# Substitutions in a minibinder against a DUF222 domain-containing protein

The binder covers a largely helical surface of its target, a DUF222 domain-containing protein, where a hydrophobic patch lies beside polar side chains and an acidic cluster. All structures and binding effects here are computed estimates, untested by experiment.

Target sequence: MEVRRPKVLDTHPGEEIVAWAREQLAIAQSILDNPGGGLLFATQTIGQVRSGLAERDATRWREVVELLDRAEDASVHREFGVARKLLDEAAAKVV

Starting binder, 78 residues: SKEEYLEAIEEIEREVVRRFAGINQELVAEMLDLIDRAADQIQNTSSEERMEAIFELLLDELEEAYERAVEEFLRENN

Folding the sequences together gives this model.
Amino acid sequence: MEVRRPKVLDTHPGEEIVAWAREQLAIAQSILDNPGGGLLFATQTIGQVRSGLAERDATRWREVVELLDRAEDASVHREFGVARKLLDEAAAKVV
Amino acid sequence: SKEEYLEAIEEIEREVVRRFAGINQELVAEMLDLIDRAADQIQNTSSEERMEAIFELLLDELEEAYERAVEEFLRENN
Repeated sequence: MEVRRPKVLDTHPGEEIVAWAREQLAIAQSILDNPGGGLLFATQTIGQVRSGLAERDATRWREVVELLDRAEDASVHREFGVARKLLDEAAAKVV
Repeated sequence: SKEEYLEAIEEIEREVVRRFAGINQELVAEMLDLIDRAADQIQNTSSEERMEAIFELLLDELEEAYERAVEEFLRENN
């Protein structure tokens, strides 16, 4: 028996917002685990995902946008554990 | 204000080029990249408190880049 993937309803060629957001958040997560001078890149990346999702569909992404705003704030204040936890929660909801 | 932070960043950019151009172009490139990222974040932020935090983070990262460049130079020329 073959199980169809949940993405069967995607009819928008070239729309890669979910894949893009997941990839960007993975980069930010990696940097927050070992900042080593990449912190500005991580904080910028979080903000870009927040902005991008809000622009594409603020209603659909409201919870993710709120989590990323808090994660961005935590990351610019070097609260790495808090930021990382918020990113994990946000990434789990990017589906 | 956002304008004040962006003006300060532009001044830092000019100083980076003035101090290090012709001496260490890799350091200049790294510092300009940091400056561009901070400016982008400040443009996309509405909170003055977060703008200040981003600016302070930029200064910290620039100092760290400078310190790494100095350490590398001493290692290679001692």

The binder docks through helices 2 and 3. Each design is built on the current lead, initially the starting binder, and compared with it. Residues belong to the binder unless marked as the target's.

## A21G/Q41H

Ala21, in a loop, has no steady target contact. Gln41, on helix 2, hydrogen-bonds to target Thr43 and the backbone of target Leu40 and Gln44. Is predicted binding gained or reduced with A21G/Q41H?

Gained, by a wide margin, and this becomes the current lead. His41 hydrogen-bonds to target Thr43 and Glu72, while Asn44 gains bonds to target Gly47 and Ser51. This wider polar network may help, though Gly21, still without steady contact, could contribute indirectly.

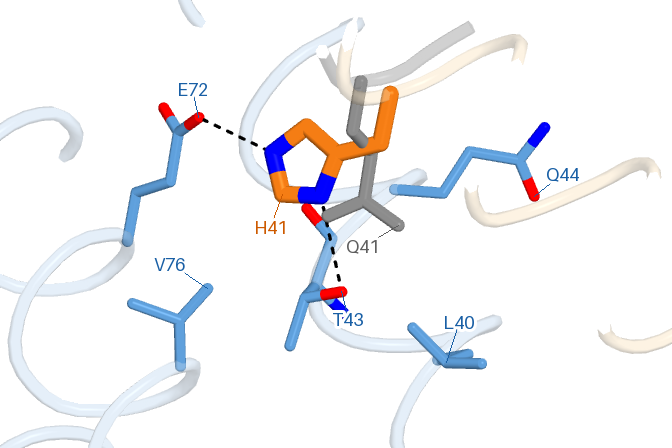
Q41H, with the old side chain gray, the new one orange, and target residues including Thr43, Gln44 and Glu72 blue. Each close-up shows one of several predicted models, with close polar atoms joined by dashes; the text counts only contacts that most of the models share.

## R37Q/E49D

Arg37, on helix 2, lies against target Leu40, Phe41 and Gln44, hydrogen-bonding to the last. Glu49, on helix 3, hydrogen-bonds to target His77 near the like-charged target Asp73. How would you characterise the outcome of R37Q/E49D?

Predicted binding is impaired. Gln37 keeps the packing but loses the hydrogen bond, and Glu61 loses its salt bridge to target Arg78. Either loss could matter; Asp49 retains both the bond and the unfavorable charge pairing.

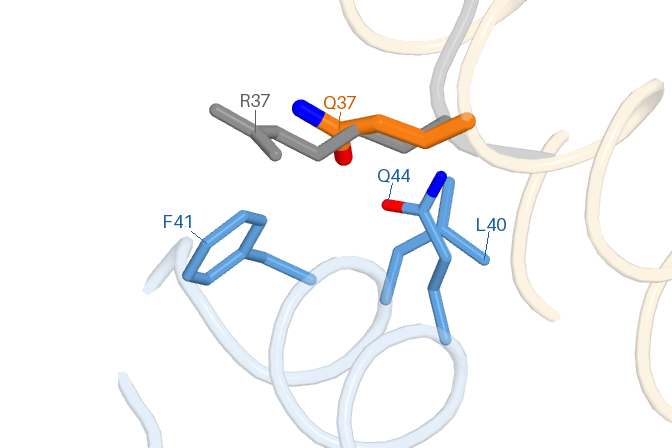
R37Q beside target Leu40, Phe41 and Gln44.

## H41F/D60M

His41 hydrogen-bonds to target Thr43 and Glu72, while Asp60, on helix 3, grazes target Arg78. Does H41F/D60M compromise predicted binding relative to the current lead?

Yes, severely. The binder cannot be placed reliably, so its new contacts are unknown. Phenylalanine's inability to replace histidine's hydrogen bonds is one plausible cause.

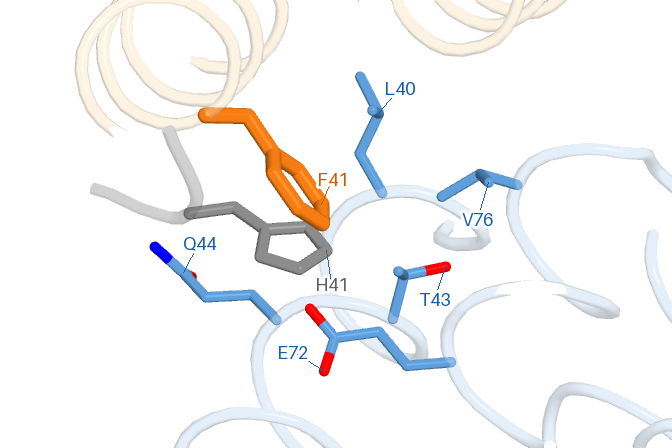
H41F near target Thr43, Gln44 and Glu72.

## L34F/L57Y

Leu34, on helix 2, and Leu57, on helix 3, both touch target Leu40; Leu57 also meets target Leu39. Is modeled binding gained or reduced with L34F/L57Y?

Greatly reduced, with no dependable docking arrangement. The aromatic rings may be too bulky to fit around the target's leucines.

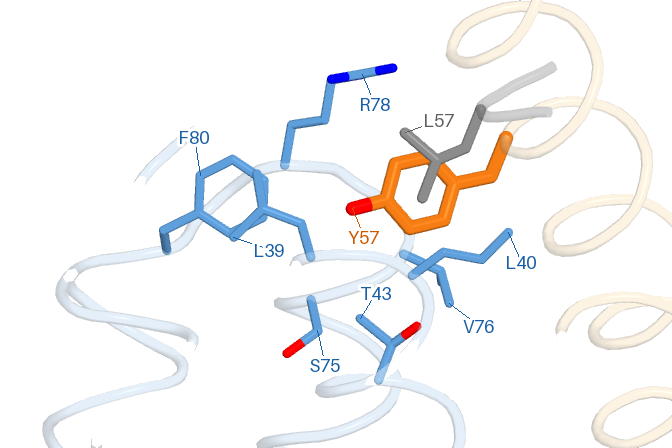
L57Y among target Leu39, Leu40, Val76 and Arg78.

## L32Q/L34P/H41Q

Along helix 2, Leu32 has no lasting target contact, Leu34 touches target Leu40, and His41 bonds to target Thr43 and Glu72. What is the binding outcome of L32Q/L34P/H41Q?

Predicted binding is badly impaired, and the binder's placement is uncertain. Proline tends to disrupt helices, making Pro34 a reasonable suspect, although its effect is not isolated.

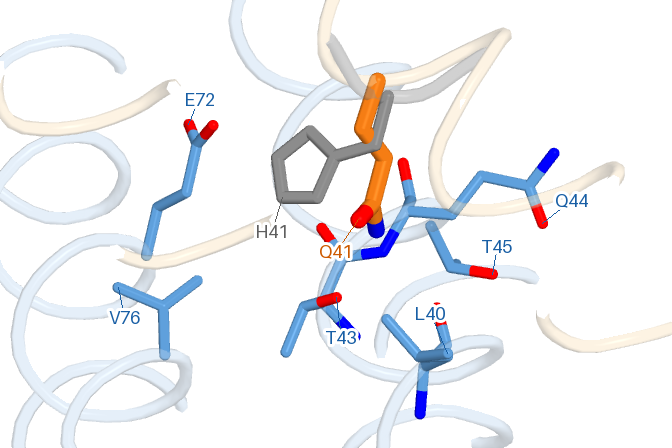
H41Q, overlaid on the earlier design's pose, near target Thr43, Gln44 and Glu72.

## E49D/L57S

Glu49 bonds to target His77, and Leu57 rests against target Leu39 and Leu40. Does E49D/L57S compromise expected binding?

Yes, heavily, and no trustworthy complex emerges. Small, polar serine probably cannot cover the hydrophobic patch as leucine does, though Asp49 may share responsibility.

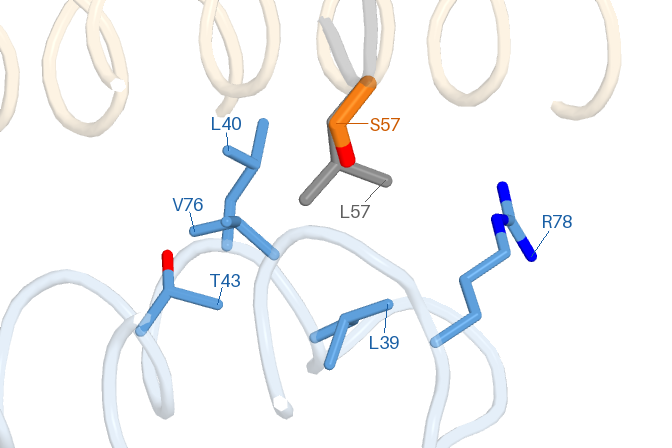
L57S, superimposed on the earlier design's pose, beside target Leu39, Leu40 and Val76.

## R37Y/R50Y/A53W

Arg37 bonds to target Gln44. On helix 3, Arg50 forms salt bridges with target Asp69, Glu72 and Asp73, and Ala53 nestles against target Val76 and His77. Is predicted binding gained or reduced with R37Y/R50Y/A53W?

Sharply reduced, leaving the binding geometry unresolved. Tyrosine lacks the charge that complements the acidic cluster, and tryptophan may crowd the space alanine occupies.

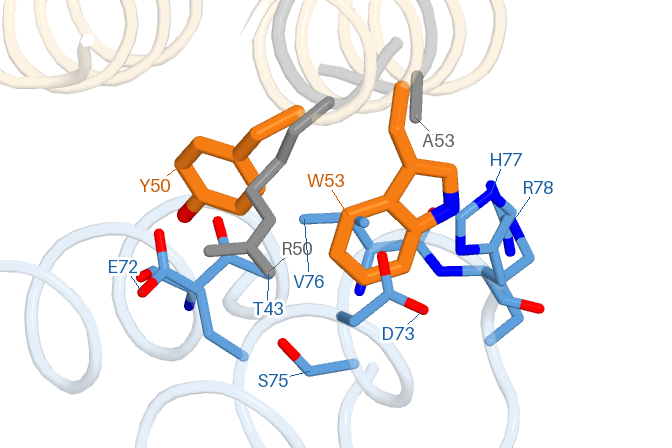
R50Y/A53W, laid onto the earlier design's pose, with target Glu72, Asp73, Val76 and His77.

## E49H/E64Q

Glu49 bonds to target His77 close to target Asp73, while Glu64, farther along helix 3, brushes target Arg78. How would you characterise binding with E49H/E64Q?

Modeled binding is impaired. His49 only skims its target neighbors, Gln64 has no steady contact, and Glu61 loses its salt bridge to target Arg78. These losses may outweigh any relief from charge repulsion.

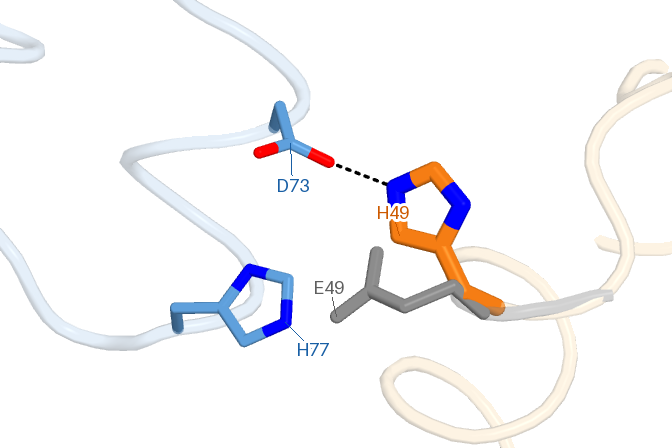
E49H beside target Asp73 and His77.

## L57V/L58I

Leu57 touches target Leu39 and Leu40, and its helix 3 neighbor Leu58 touches target Leu40. Does L57V/L58I compromise predicted binding?

Yes, greatly, despite the conservative chemistry. Both new residues still meet target Leu40, but the shorter Val57 no longer reaches target Leu39. Reach may therefore matter alongside hydrophobicity, although Ile58 could also be costly.

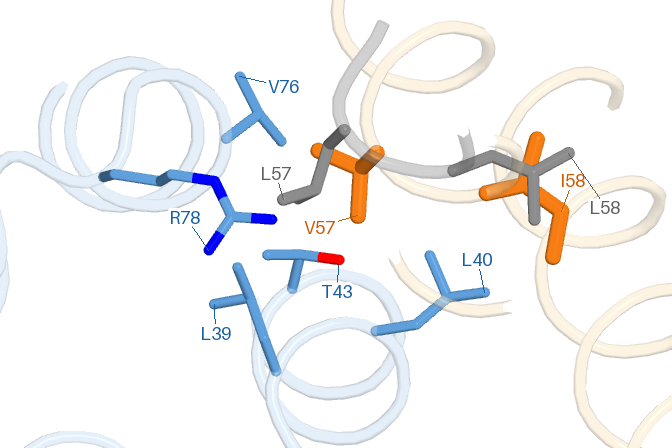
L57V/L58I with target Leu39, Leu40 and Val76.

## A53S/D60Y

Ala53 sits against target Val76 and His77; Asp60 has slight contact with target Arg78. Is computed binding gained or reduced with A53S/D60Y?

Much reduced. Ser53 gains a hydrogen bond to target His77, and Tyr60 leans on target Arg78. On helix 2, however, Arg37 loses contact with target Leu40, Asp40 its bond to target Gln48, and His41 its bond to the target Thr43 backbone. The local gains may come at the expense of that helix's fit.

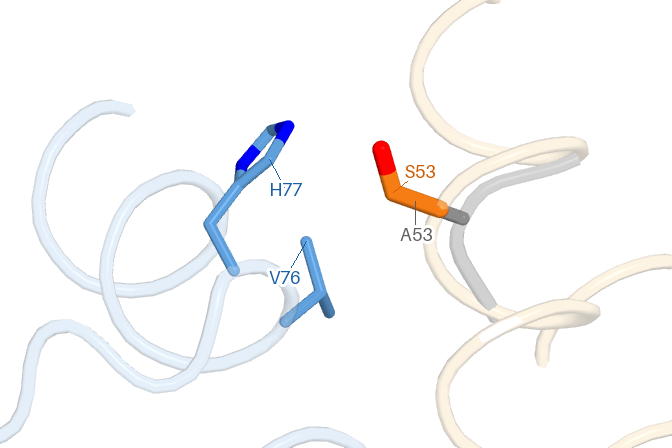
A53S beside target Val76 and His77.

## E49F/R50A

Glu49 bonds to target His77, while Arg50 pairs with target Asp69, Glu72 and Asp73. How does binding fare with E49F/R50A?

Predicted binding is strongly impaired. Phe49 merely grazes target His77, Ala50 makes no steady contact, and Glu61 loses its salt bridge. Leaving the acidic cluster without a positive partner is a likely contributor.

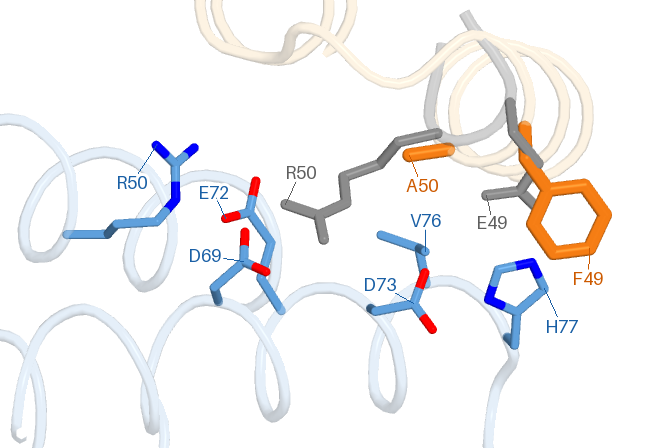
E49F/R50A with target Asp69, Glu72, Asp73 and His77.

## A53E/L57I

Ala53 contacts target Val76 and His77, and Leu57 contacts target Leu39 and Leu40. Does A53E/L57I compromise binding relative to the current lead?

No, it is a predicted improvement, and both substitutions carry forward. Glu53 keeps alanine's contacts, while Ile57 holds both target leucines and adds target Val76. Arg50 also reaches that valine, and Glu61 trades its salt bridge for hydrogen bonds to the backbone of target Leu39 and Leu40. Isoleucine's shape may span the hydrophobic patch better, though its contribution is not isolated.

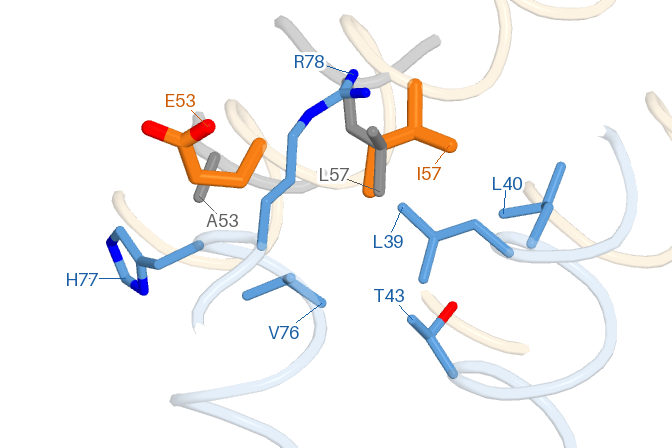
A53E/L57I among target Leu39, Leu40, Val76 and His77.

## H41Q/E49S/E53A

His41 bonds to target Thr43 and Glu72, Glu49 bonds to target His77 near target Asp73, and Glu53 touches target Val76 and His77. Is predicted binding gained or reduced with H41Q/E49S/E53A?

Gained, making this the current lead. Gln41 bonds to target Thr43 and nearby backbone, Ser49 keeps the bond to target His77, and Ala53 preserves the packing. Ile54 now meets target Val76, while Asn44 loses its hydrogen bonds to the target. Removing negative charge near the acidic cluster may explain the gain.

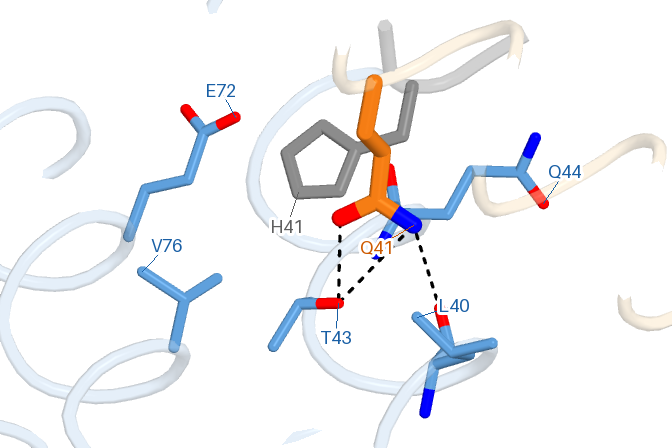
H41Q with target Leu40, Thr43, Gln44 and Glu72.

## N44V/I54F

Asn44, on helix 2, now lacks a steady target contact; Ile54, on helix 3, touches target Val76. How would you characterise the outcome of N44V/I54F?

Predicted binding is severely impaired, with no reliable placement. Phenylalanine may overfill the space beside target Val76, although an effect of Val44 cannot be excluded.

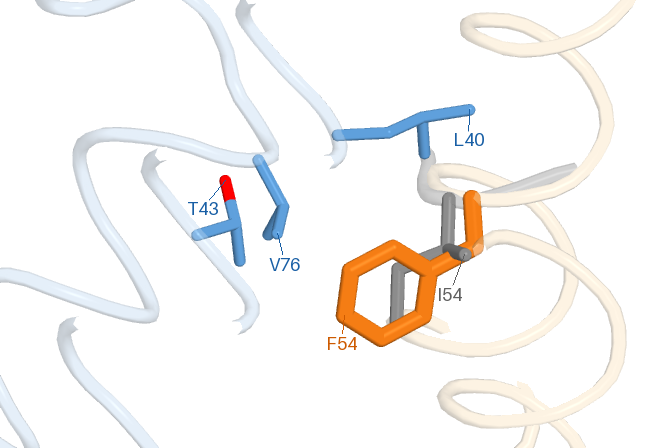
I54F near target Leu40, Thr43 and Val76.

## A39H/S49Q/I57Q

Ala39, on helix 2, touches target Met1, Ser49 bonds to target His77, and Ile57 spans target Leu39, Leu40 and Val76. Does A39H/S49Q/I57Q compromise modeled binding?

Yes, by a large margin, and the complex is too uncertain to assign contacts. A polar amide at position 57 probably suits the hydrophobic patch poorly; the other substitutions may add crowding.

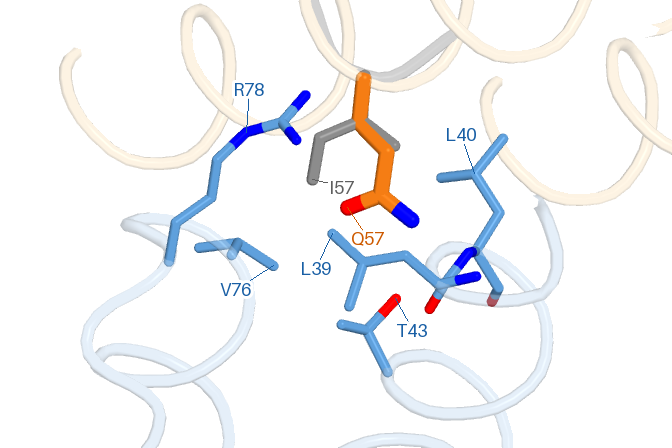
I57Q, overlaid on the earlier design's pose, beside target Leu39, Leu40 and Val76.

## N44V/R50W

Asn44 has no steady target partner, whereas Arg50 engages the acidic cluster and target Val76. Is expected binding gained or reduced with N44V/R50W?

Greatly reduced, without a convincing docked structure. Tryptophan's inability to form salt bridges is a plausible reason, though Val44 is again present.

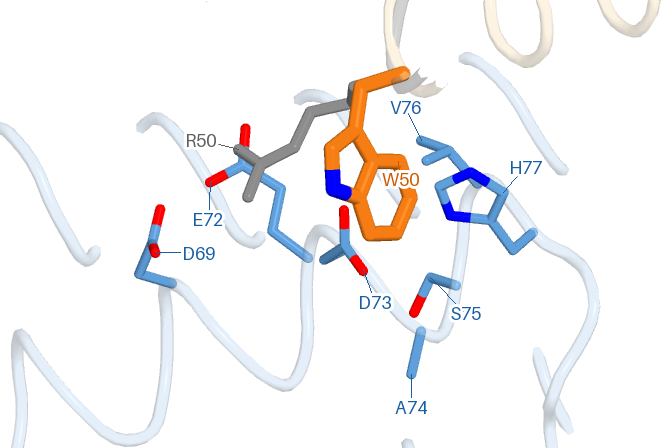
R50W, laid onto the earlier design's pose, near target Asp69, Glu72 and Asp73.

## D36Y/R50L/I54Y

Asp36, on helix 2, brushes target Glu2, Arg50 pairs with the acidic cluster, and Ile54 meets target Val76. What is the binding outcome of D36Y/R50L/I54Y?

Predicted binding is heavily impaired, and the docking is unresolved. Lost charge at position 50 and added bulk at 54 could both contribute.

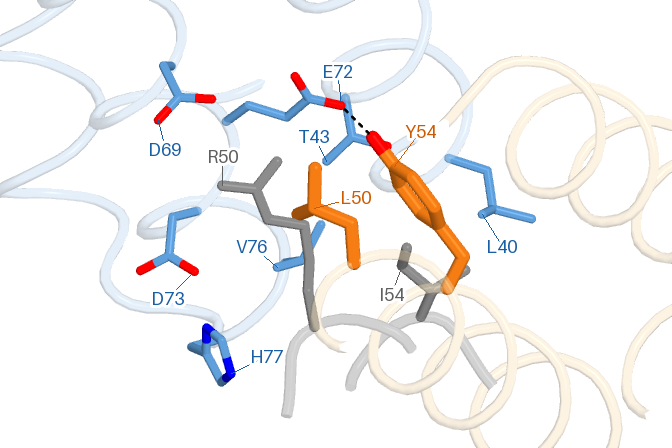
R50L/I54Y with target Asp69, Glu72, Asp73 and Val76.

## What this target wants from a binder

The best design overall comes from H41Q/E49S/E53A. It differs from the start by A21G/E49S/L57I and is predicted to bind far better, with a confidently modeled interface.

Its sequence: SKEEYLEAIEEIEREVVRRFGGINQELVAEMLDLIDRAADQIQNTSSESRMEAIFEILLDELEEAYERAVEEFLRENN

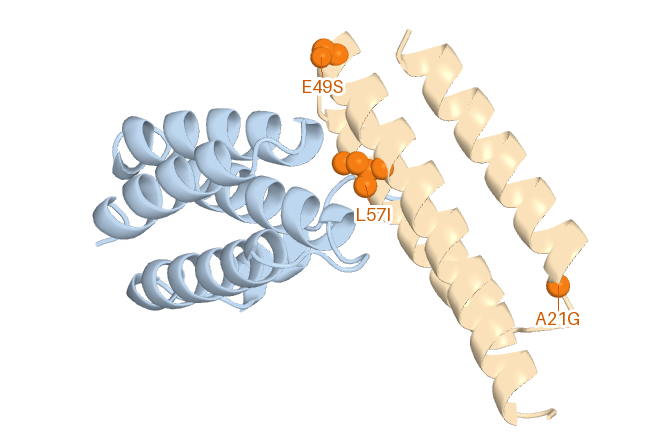
The whole complex, with the target pale blue, the binder pale orange, and side chains that differ from the start as orange spheres.

The predictions favor aliphatic side chains over target Leu39, Leu40 and Val76, supplied by Leu34, Ile54, Ile57 and Leu58, with a compact Ala53 alongside. They also favor a positive Arg50 facing target Asp69, Glu72 and Asp73. Hydrogen bonds surround this core: Arg37 to target Gln44, glutamine or histidine at 41 to target Thr43, a neutral Ser49 to target His77, and Glu61 to the target backbone.

The predictions argue against removing Arg50, shortening position 57 or making it polar, introducing proline into helix 2, and placing phenylalanine, tyrosine or tryptophan in the central interface. Because the substitutions come in groups, these preferences for individual positions remain inferences.